Engineer: The target is a putative bacterial 4-hydroxy-4-methyl-2-oxoglutarate aldolase, possibly one domain of it. The binder is an 84-residue minibinder. How does the starting design sit?
Target sequence: MYKELSKFSAATICEALGNKGYLPSGIKPIAKDMKVCGPAYTVQTMPRDNVLLHRAYAYAQAGDVLIVNTSGFYEAGYWGDLMSLGAKTKGINGLVIDACVRDADDIEAMGFPVFSRGLCIRGTSNHGDGTLNEPIIIGDVLINPGDIVVGDRDGVVIVPQNKIEETIEKAMAREAKEERTRAELRKGRVSIDIYGWREKFGW
Starting design: GVVEELADMVKAGKIDIEDAYRQLYFYMDELGPGVDTDAVKEYLTRELDLTEDDLALLKAYLNYYIRQQAVKAYKKGKLPKRYQ

Co-folded model of the target and the binder:
Amino acid sequence: MYKELSKFSAATICEALGNKGYLPSGIKPIAKDMKVCGPAYTVQTMPRDNVLLHRAYAYAQAGDVLIVNTSGFYEAGYWGDLMSLGAKTKGINGLVIDACVRDADDIEAMGFPVFSRGLCIRGTSNHGDGTLNEPIIIGDVLINPGDIVVGDRDGVVIVPQNKIEETIEKAMAREAKEERTRAELRKGRVSIDIYGWREKFGW
Amino acid sequence: GVVEELADMVKAGKIDIEDAYRQLYFYMDELGPGVDTDAVKEYLTRELDLTEDDLALLKAYLNYYIRQQAVKAYKKGKLPKRYQ
Repeated sequence: MYKELSKFSAATICEALGNKGYLPSGIKPIAKDMKVCGPAYTVQTMPRDNVLLHRAYAYAQAGDVLIVNTSGFYEAGYWGDLMSLGAKTKGINGLVIDACVRDADDIEAMGFPVFSRGLCIRGTSNHGDGTLNEPIIIGDVLINPGDIVVGDRDGVVIVPQNKIEETIEKAMAREAKEERTRAELRKGRVSIDIYGWREKFGW
Repeated sequence: GVVEELADMVKAGKIDIEDAYRQLYFYMDELGPGVDTDAVKEYLTRELDLTEDDLALLKAYLNYYIRQQAVKAYKKGKLPKRYQ
């Protein structure tokens, strides 16, 4: 069921959720065409420490998306090409991290999806404290293990497990409405007329 | 108290700043919610000659404490409004 979410853009899913569940806009794919859709394997690191990421891809199940909070310490490369190779080989569907990564060219060539705050060449500490597969908070979004992570070029949205079916239904309805709007736009009509805004606002 | 002792240990070179921040987190976590993180930040900034990087790391450790208390409250059915 959750795989049907991959048919929709993250923006459409966010609208279907009532403009909730979106992660901070600074979290973007490191290469244009990267996409993720899968159950969250959550990671909370201590700042500037990546040991739990090494453990996470070893423990997560095939199909999972690793989703990582670092408490706002962005200026380190928490993840690289060797970790990407390990995760891809184990069937992990991608990484979403609220900090920076490195080895971007090698990761892109490998085809492992990575979403980050950017790129940073600096290494991390290795103390290994934090939590694995427990609730985490990124920005204003609480993420439970198993919630669905959906990401594309525009960003990342989190779909709660108990809202998957409802979200799919609302996303389908929104796409049908948007297709009707596209038909009107192609005829040369403008959105303020299509939406009735001239009358509504007295223009 | 513990915050002053950690600062003194850093000044004396007995621990590095990252280890002090890790110990600070465990102390604050043991106390539970309600630690005045602004006061902790102000004290450590005043007492230690922090680099920009050290200050960013301190802020991140204080954020980590805040997030962990919010997660604990969530597990008890008390989700803070700002995460809804």

Analyst: Two binder helices do most of the work. On helix 2, E18 forms a salt bridge with target R48 and an H-bond to S125. R22 pairs with D129 and rests against H127, while Y25 and F26 cover M46. On helix 4, D53 bridges to R48 and R122. A56, L57 and A60 line the target's F73, with P47 close to the last two, and Y61 and Y64 lie over M46 and P47. Further along, R67 and V71 touch I137, Y74 reaches P135, L142 and N144, and K75 pairs with E134. In the C-terminal loop, Y83 meets I137 and D140. Nothing here was tested at the bench: the structures, and every effect on binding, are a model's predictions.

Engineer: The first mutant is E18A+R22Q, which takes the charge off both helix 2 positions. What happens?

Analyst: Computed binding stays about level, so the working design is unchanged. A18 keeps only a faint contact with target R48, losing the salt bridge and the H-bond to S125. Q22 gives up H127 and D129 and leans on M46 instead. On contacts alone a loss would seem likely, so they don't explain the result.

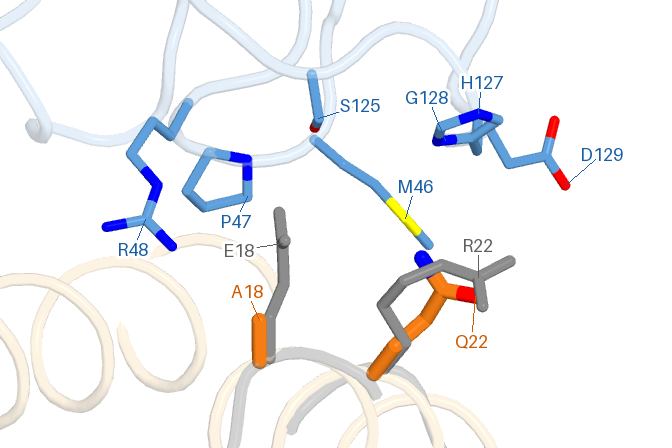
Close-up of E18A+R22Q, with the old side chains in gray, the new ones in orange and target residues, including R48, S125, H127 and D129, in blue. These views use one predicted model apiece and draw its polar contacts as dashes; the description keeps to bonds found in a majority of the models.

Engineer: Now R22M+V71E. One mutation replaces the arginine that pairs with D129; the other puts an acid on helix 4, where valine touches P135 and I137. Does that help?

Analyst: It is expected to hurt badly, and neither mutation is kept. The model doesn't settle on a reliable placement for this mutant, so there are no new contacts to read. A charged side chain is a poor match for nonpolar P135 and I137, which may contribute, but losing the R22 charge could matter too. The pair can't be separated.

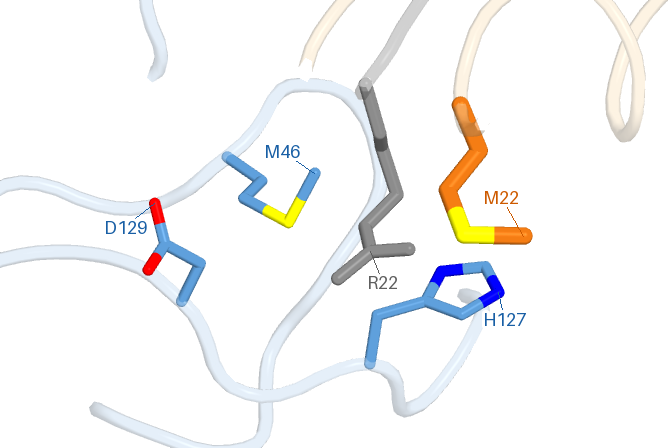
Close-up of R22M, with target residues M46, H127 and D129.

Engineer: Take A60S+Y61F, two neighbors on helix 4. A60 sits against P47 and F73, and Y61 against M46 and P47. What does the model say?

Analyst: No real change in computed binding, and the working design stays as it is. S60 holds the same two neighbors, and its side chain adds H-bonds to the backbone of target S71 and F73. F61 still covers M46 and P47 without its hydroxyl. Nearby, A56 loses its contact with F73, which may offset the new H-bonds.

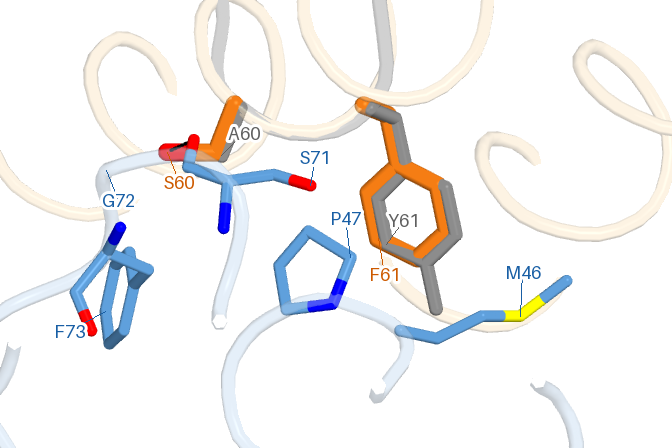
Close-up of A60S+Y61F, with target residues M46, P47, S71, G72 and F73.

Engineer: What about R22K+A60P? Lysine keeps the positive charge on helix 2, and proline goes into helix 4.

Analyst: Computed binding drops sharply, so both are left out. K22 makes only slight contact with target M46 and H127, and the salt bridge with D129 is gone. P60 still touches P47 and F73, yet D53 loses its salt bridges with both R48 and R122, and E18 loses its H-bond to S125. Proline tends to disrupt a helix, which could explain losses beyond its own position, though R22K may share the blame.

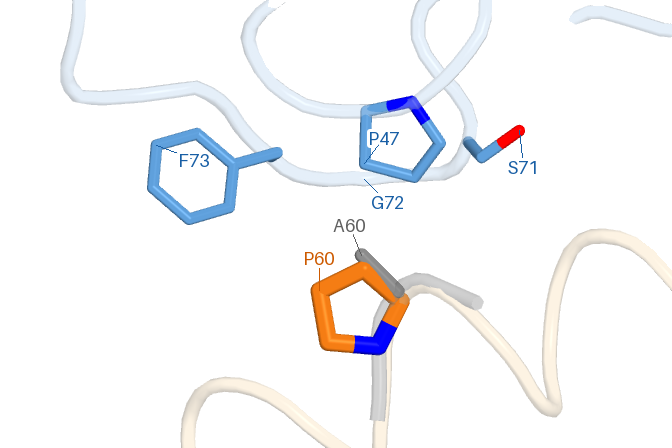
Close-up of A60P, with target residues P47, S71, G72 and F73.

Engineer: V40I is a single mutation on helix 3. Is anything from the target near it?

Analyst: Computed binding is essentially flat, and V40 remains in the working design. Neither valine nor isoleucine has a steady contact with the target. Swapping one nonpolar side chain for a slightly larger one away from the interface would not be expected to matter much.

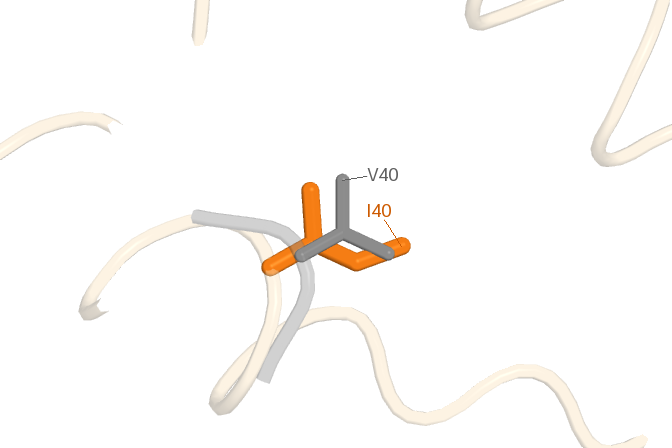
Close-up of V40I, with no target residue close enough to be drawn.

Engineer: Next comes N63T+R82Y. N63, on helix 4, lightly touches target S71; R82, in the C-terminal loop, lightly touches D140.

Analyst: This mutant comes out about even with the working design, which carries on without it. T63 settles more firmly against S71, and R67 picks up an H-bond to N69. Y82 has no better hold on D140 than arginine had. The added contacts are few and small, which may be why the prediction hardly moves.

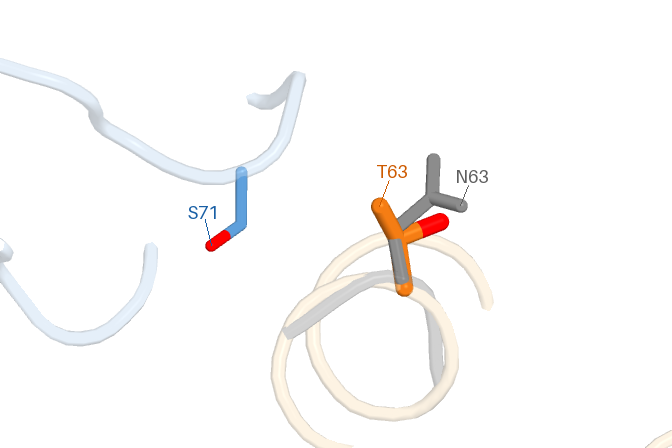
Close-up of N63T, with target residue S71.

Engineer: D53E+A60L makes two side chains on helix 4 longer. D53 holds R48 and R122, and A60 is the small residue by P47 and F73. Is there room?

Analyst: The mutant is expected to hurt, so D53 and A60 stay. E53 keeps only a weak contact with target R122 and none with R48, despite having the same charge. L60 touches P47, G72 and F73, and Y64 gains S71, but A56 loses F73 and L57 loses R48. The larger leucine may crowd its neighbors; the share due to each mutation is unknown.

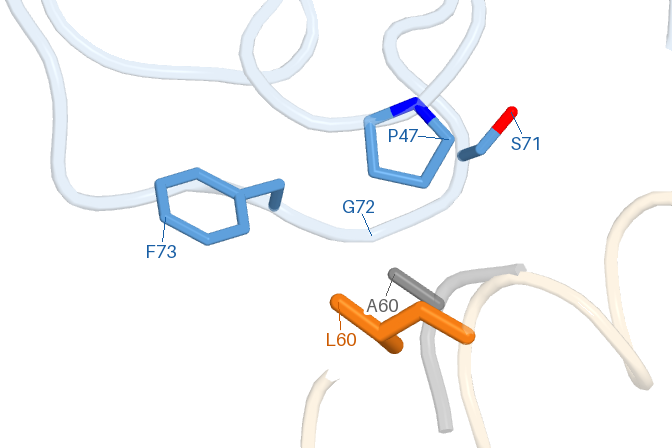
Close-up of A60L, with target residues P47, S71, G72 and F73.

Engineer: E30R+Y61F reverses a charge on helix 2, at a position with no steady target contact, and removes the hydroxyl from Y61. Where does that land?

Analyst: Computed binding goes up, and both mutations join the working design. R30, like E30, has no steady contact with the target, and F61 rests on M46 and P47 just as tyrosine did. The listed contacts therefore don't account for the gain. Y61F made no clear difference alongside A60S, so it can't be given the credit here, and neither can E30R.

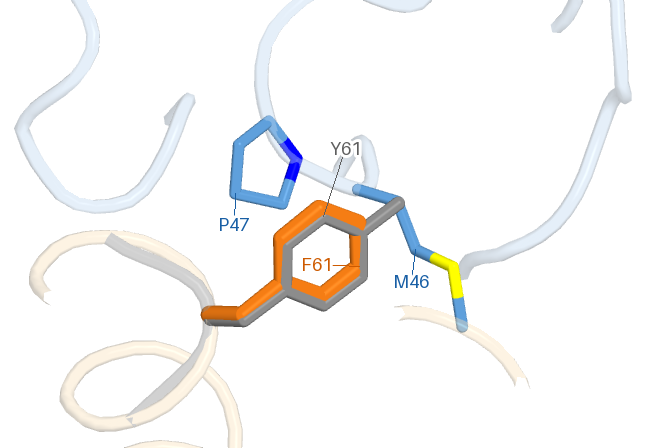
Close-up of Y61F, with target residues M46 and P47.

Engineer: With R30 and F61 in place, consider Q68N+Y74F on helix 4. Q68 lightly touches Q44 and T131, while Y74 contacts P135, L142 and N144 and has an H-bond to N144.

Analyst: The model scores it as a step down, and the working design keeps Q68 and Y74. F74 holds on to L142 but loses P135 and N144, including the H-bond. N68 still grazes Q44 but no longer reaches T131. Phenylalanine lacks the hydroxyl that tyrosine can offer a polar asparagine, a likely part of the loss, though Q68N may add to it.

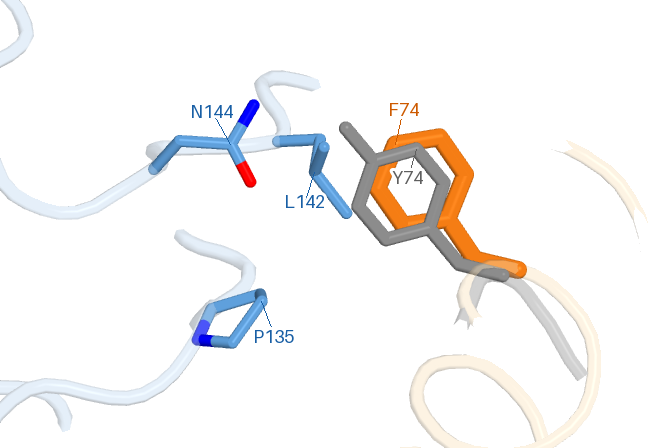
Close-up of Y74F, with target residues P135, L142 and N144.

Engineer: R22M+Y83F pairs methionine at the D129 position with the loss of a hydroxyl in the C-terminal loop, where Y83 meets I137 and D140. Better or worse?

Analyst: Worse, by the model's estimate, and neither is carried forward. M22 lies against target M46 and H127 but cannot replace the salt bridge with D129. F83 keeps I137 and loses D140. E18 gains an H-bond to H127, and Y64 gains one to D129, yet these don't make up the difference. The lost charge and hydroxyl are both plausible causes, and the two can't be told apart.

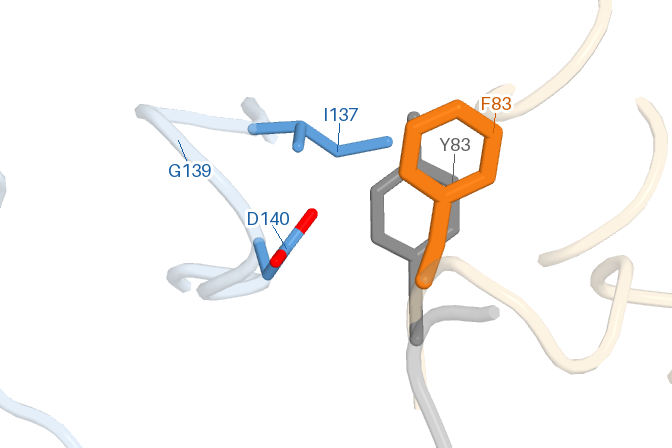
Close-up of Y83F, with target residues I137, G139 and D140.

Engineer: L57H+A60L changes two helix 4 positions facing F73. L57 also touches P47 and R48. How does this mutant fare?

Analyst: Computed binding falls steeply, and the working design keeps L57 and A60. There is no dependable predicted placement, so the contacts can't say why. Histidine is more polar than leucine and may suit the nonpolar side chains of P47 and F73 less well, but A60L was also part of an earlier weaker mutant.

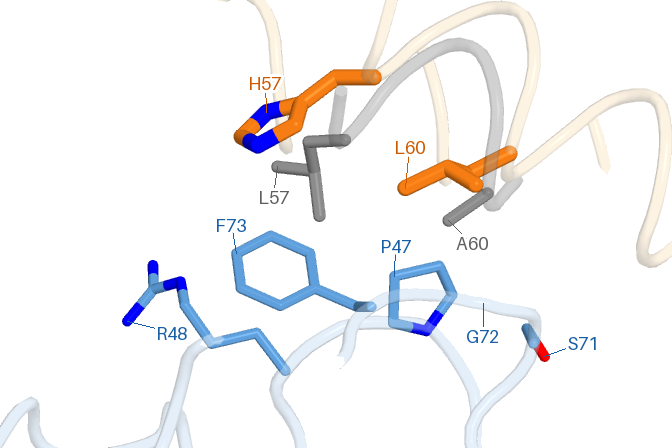
Close-up of L57H+A60L, with target residues P47, R48, S71, G72 and F73.

Engineer: D54E lies next to D53 on helix 4. Does the extra length do anything?

Analyst: Very little: computed binding holds steady, and D54 is retained. Neither acid has a steady contact with the target. The charge is also the same, so a neutral result is unsurprising.

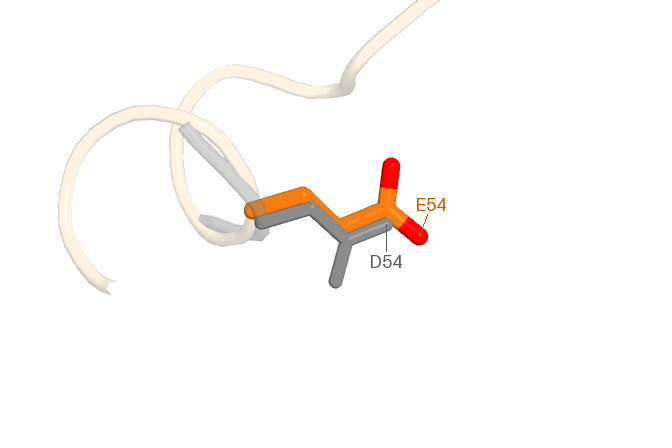
Close-up of D54E, with no target residue close enough to be drawn.

Engineer: E18F+L57I puts an aromatic ring where E18 pairs with R48, and a differently branched side chain at 57. What is the prediction?

Analyst: It is expected to hurt, and the working design stands. F18 lies against target R48 and H127, but the salt bridge and the H-bond to S125 are gone. I57 keeps F73 and loses P47 and R48. A neutral ring can't replace the charge pairing with R48, which may matter here, yet E18A+R22Q lost that pairing too without a clear penalty. The narrower contact at 57 is another candidate.

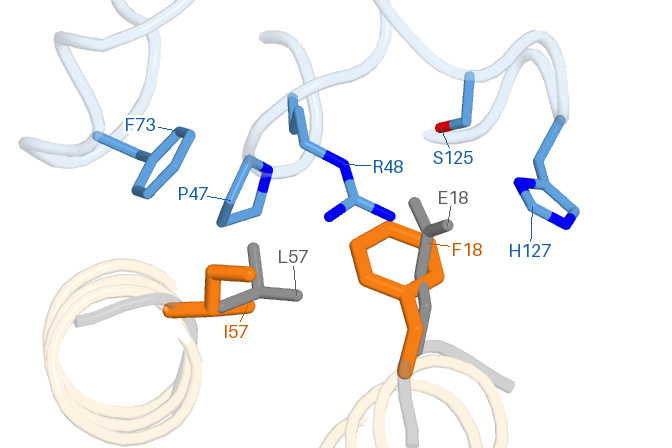
Close-up of E18F+L57I, with target residues P47, R48, F73, S125 and H127.

Engineer: In L57Y+F61S, one helix 4 position gains an aromatic ring and another loses one. Does the trade balance?

Analyst: No, computed binding goes down by a wide margin, and both are dropped. Y57 keeps all three of leucine's neighbors: P47, R48 and F73. S61 has only a trace of contact with P47 and none with M46, and F26 on helix 2 also lets go of M46. Small, polar serine is a poor substitute for a ring against M46 and P47, the likelier reason, although L57Y can't be cleared.

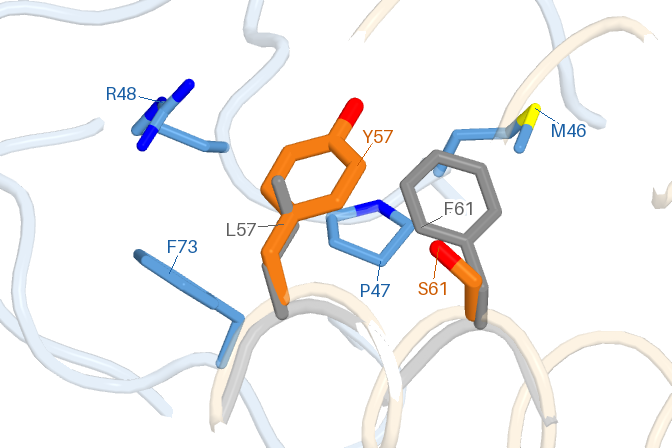
Close-up of L57Y+F61S, with target residues M46, P47, R48 and F73.

Engineer: L79M is in the C-terminal loop, where the leucine has a light contact with L142. Is that contact worth anything?

Analyst: Apparently not much. The prediction is nearly unchanged, and L79 stays. M79 has no steady contact with the target, so all that goes is a slight touch on L142.

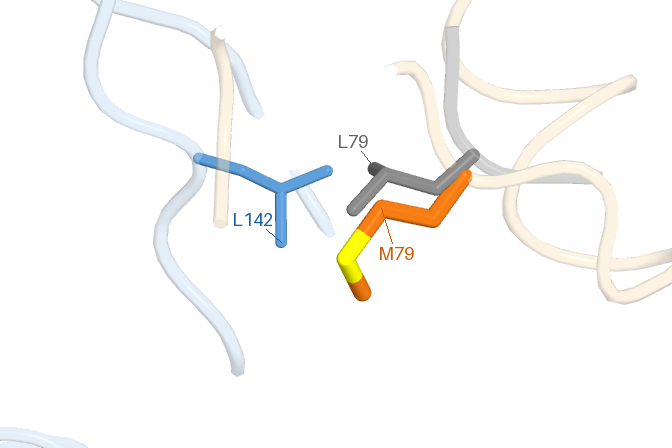
Close-up of L79M, with target residue L142.

Engineer: R67E reverses the charge at a helix 4 position that rests on I137, with no other mutation alongside. How does it do?

Analyst: It is expected to help, and E67 enters the working design beside R30 and F61. The side chain leaves I137 and now contacts S71, with H-bonds to N69 and S71. A polar acid may suit those two polar residues better than arginine suited nonpolar I137. As a single mutation, R67E can take the credit for this gain.

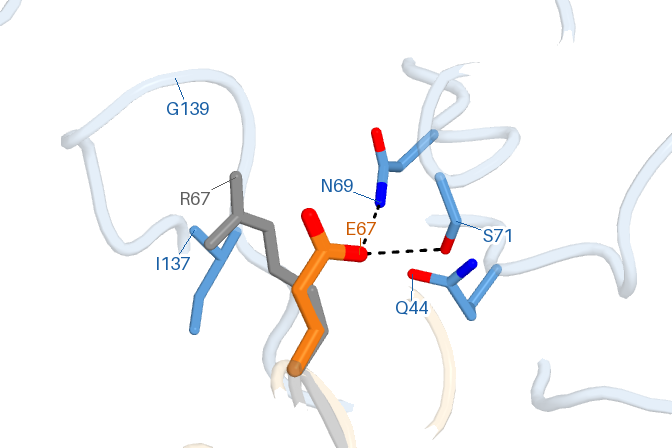
Close-up of R67E, with target residues Q44, N69, S71, I137 and G139.

Engineer: On that updated design, F61L+Y64V replaces two aromatic side chains with smaller nonpolar ones. F61 covers M46 and P47; Y64 covers Q44, M46, P47 and S71. Do they hold?

Analyst: The mutant is predicted to bind far less well, so F61 and Y64 remain. L61 is left with only marginal contact with M46 and P47, and V64 keeps P47 and S71 but loses Q44 and M46. F26 drops M46, and E67 no longer rests against S71. E18 gains contact with H127. Losing two broad aromatic surfaces is a reasonable explanation, with no way to divide it between them.

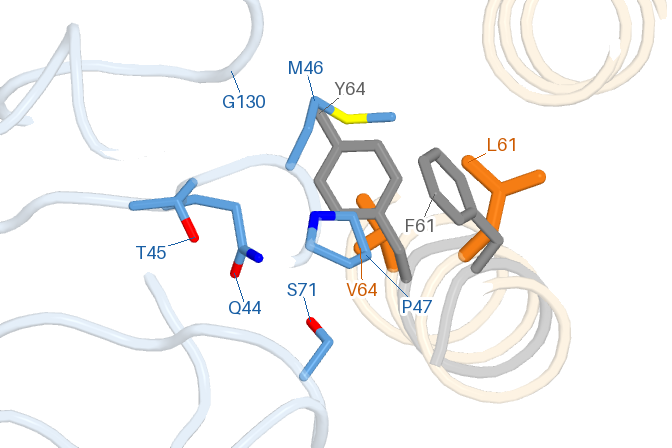
Close-up of F61L+Y64V, with target residues Q44, T45, M46, P47, S71 and G130.

Engineer: Which design stands as the overall best, then?

Analyst: The one carrying E30R, Y61F and R67E. Its computed binding is far better than the starting design's, and its predicted interface is confident.
Final design: GVVEELADMVKAGKIDIEDAYRQLYFYMDRLGPGVDTDAVKEYLTRELDLTEDDLALLKAFLNYYIEQQAVKAYKKGKLPKRYQ

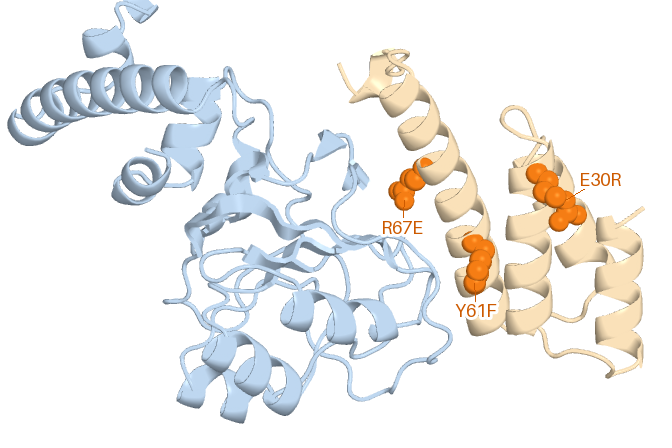
The whole final complex, with the target in pale blue, the binder in pale orange and the side chains that differ from the start as orange spheres.

Engineer: What does this target want from a binder?

Analyst: The predictions favor a helix 4 that is nonpolar where it meets P47 and F73, with aromatics over M46 and P47. Position 57 favors leucine: histidine, isoleucine and tyrosine all appear in weaker mutants, each with a partner. Position 60 wants something small. Alanine or serine serves, while leucine and proline occur only in losing pairs. At 61, tyrosine and phenylalanine both work, and serine and leucine look poor. Tyrosine is the safer choice at 64.

The clearest single lesson is glutamate at 67, facing N69 and S71. Farther along, the predictions favor keeping valine at 71 by P135 and I137, and tyrosines at 74 and 83, near N144 and D140. The evidence for all three comes from paired mutations. K75 faces E134 and was never varied.

Among the charges, aspartate at 53 suits R48 and R122, and the longer glutamate holds them less well in its one paired mutant. E18 and R22 are less certain: losing both charges together costs little, yet phenylalanine at 18 and methionine or lysine at 22 turn up in weaker pairs. Changes at 40, 54 and 79 hardly register. Above all, avoid proline within helix 4, acids against P135 and I137, and the loss of aromatic cover over M46.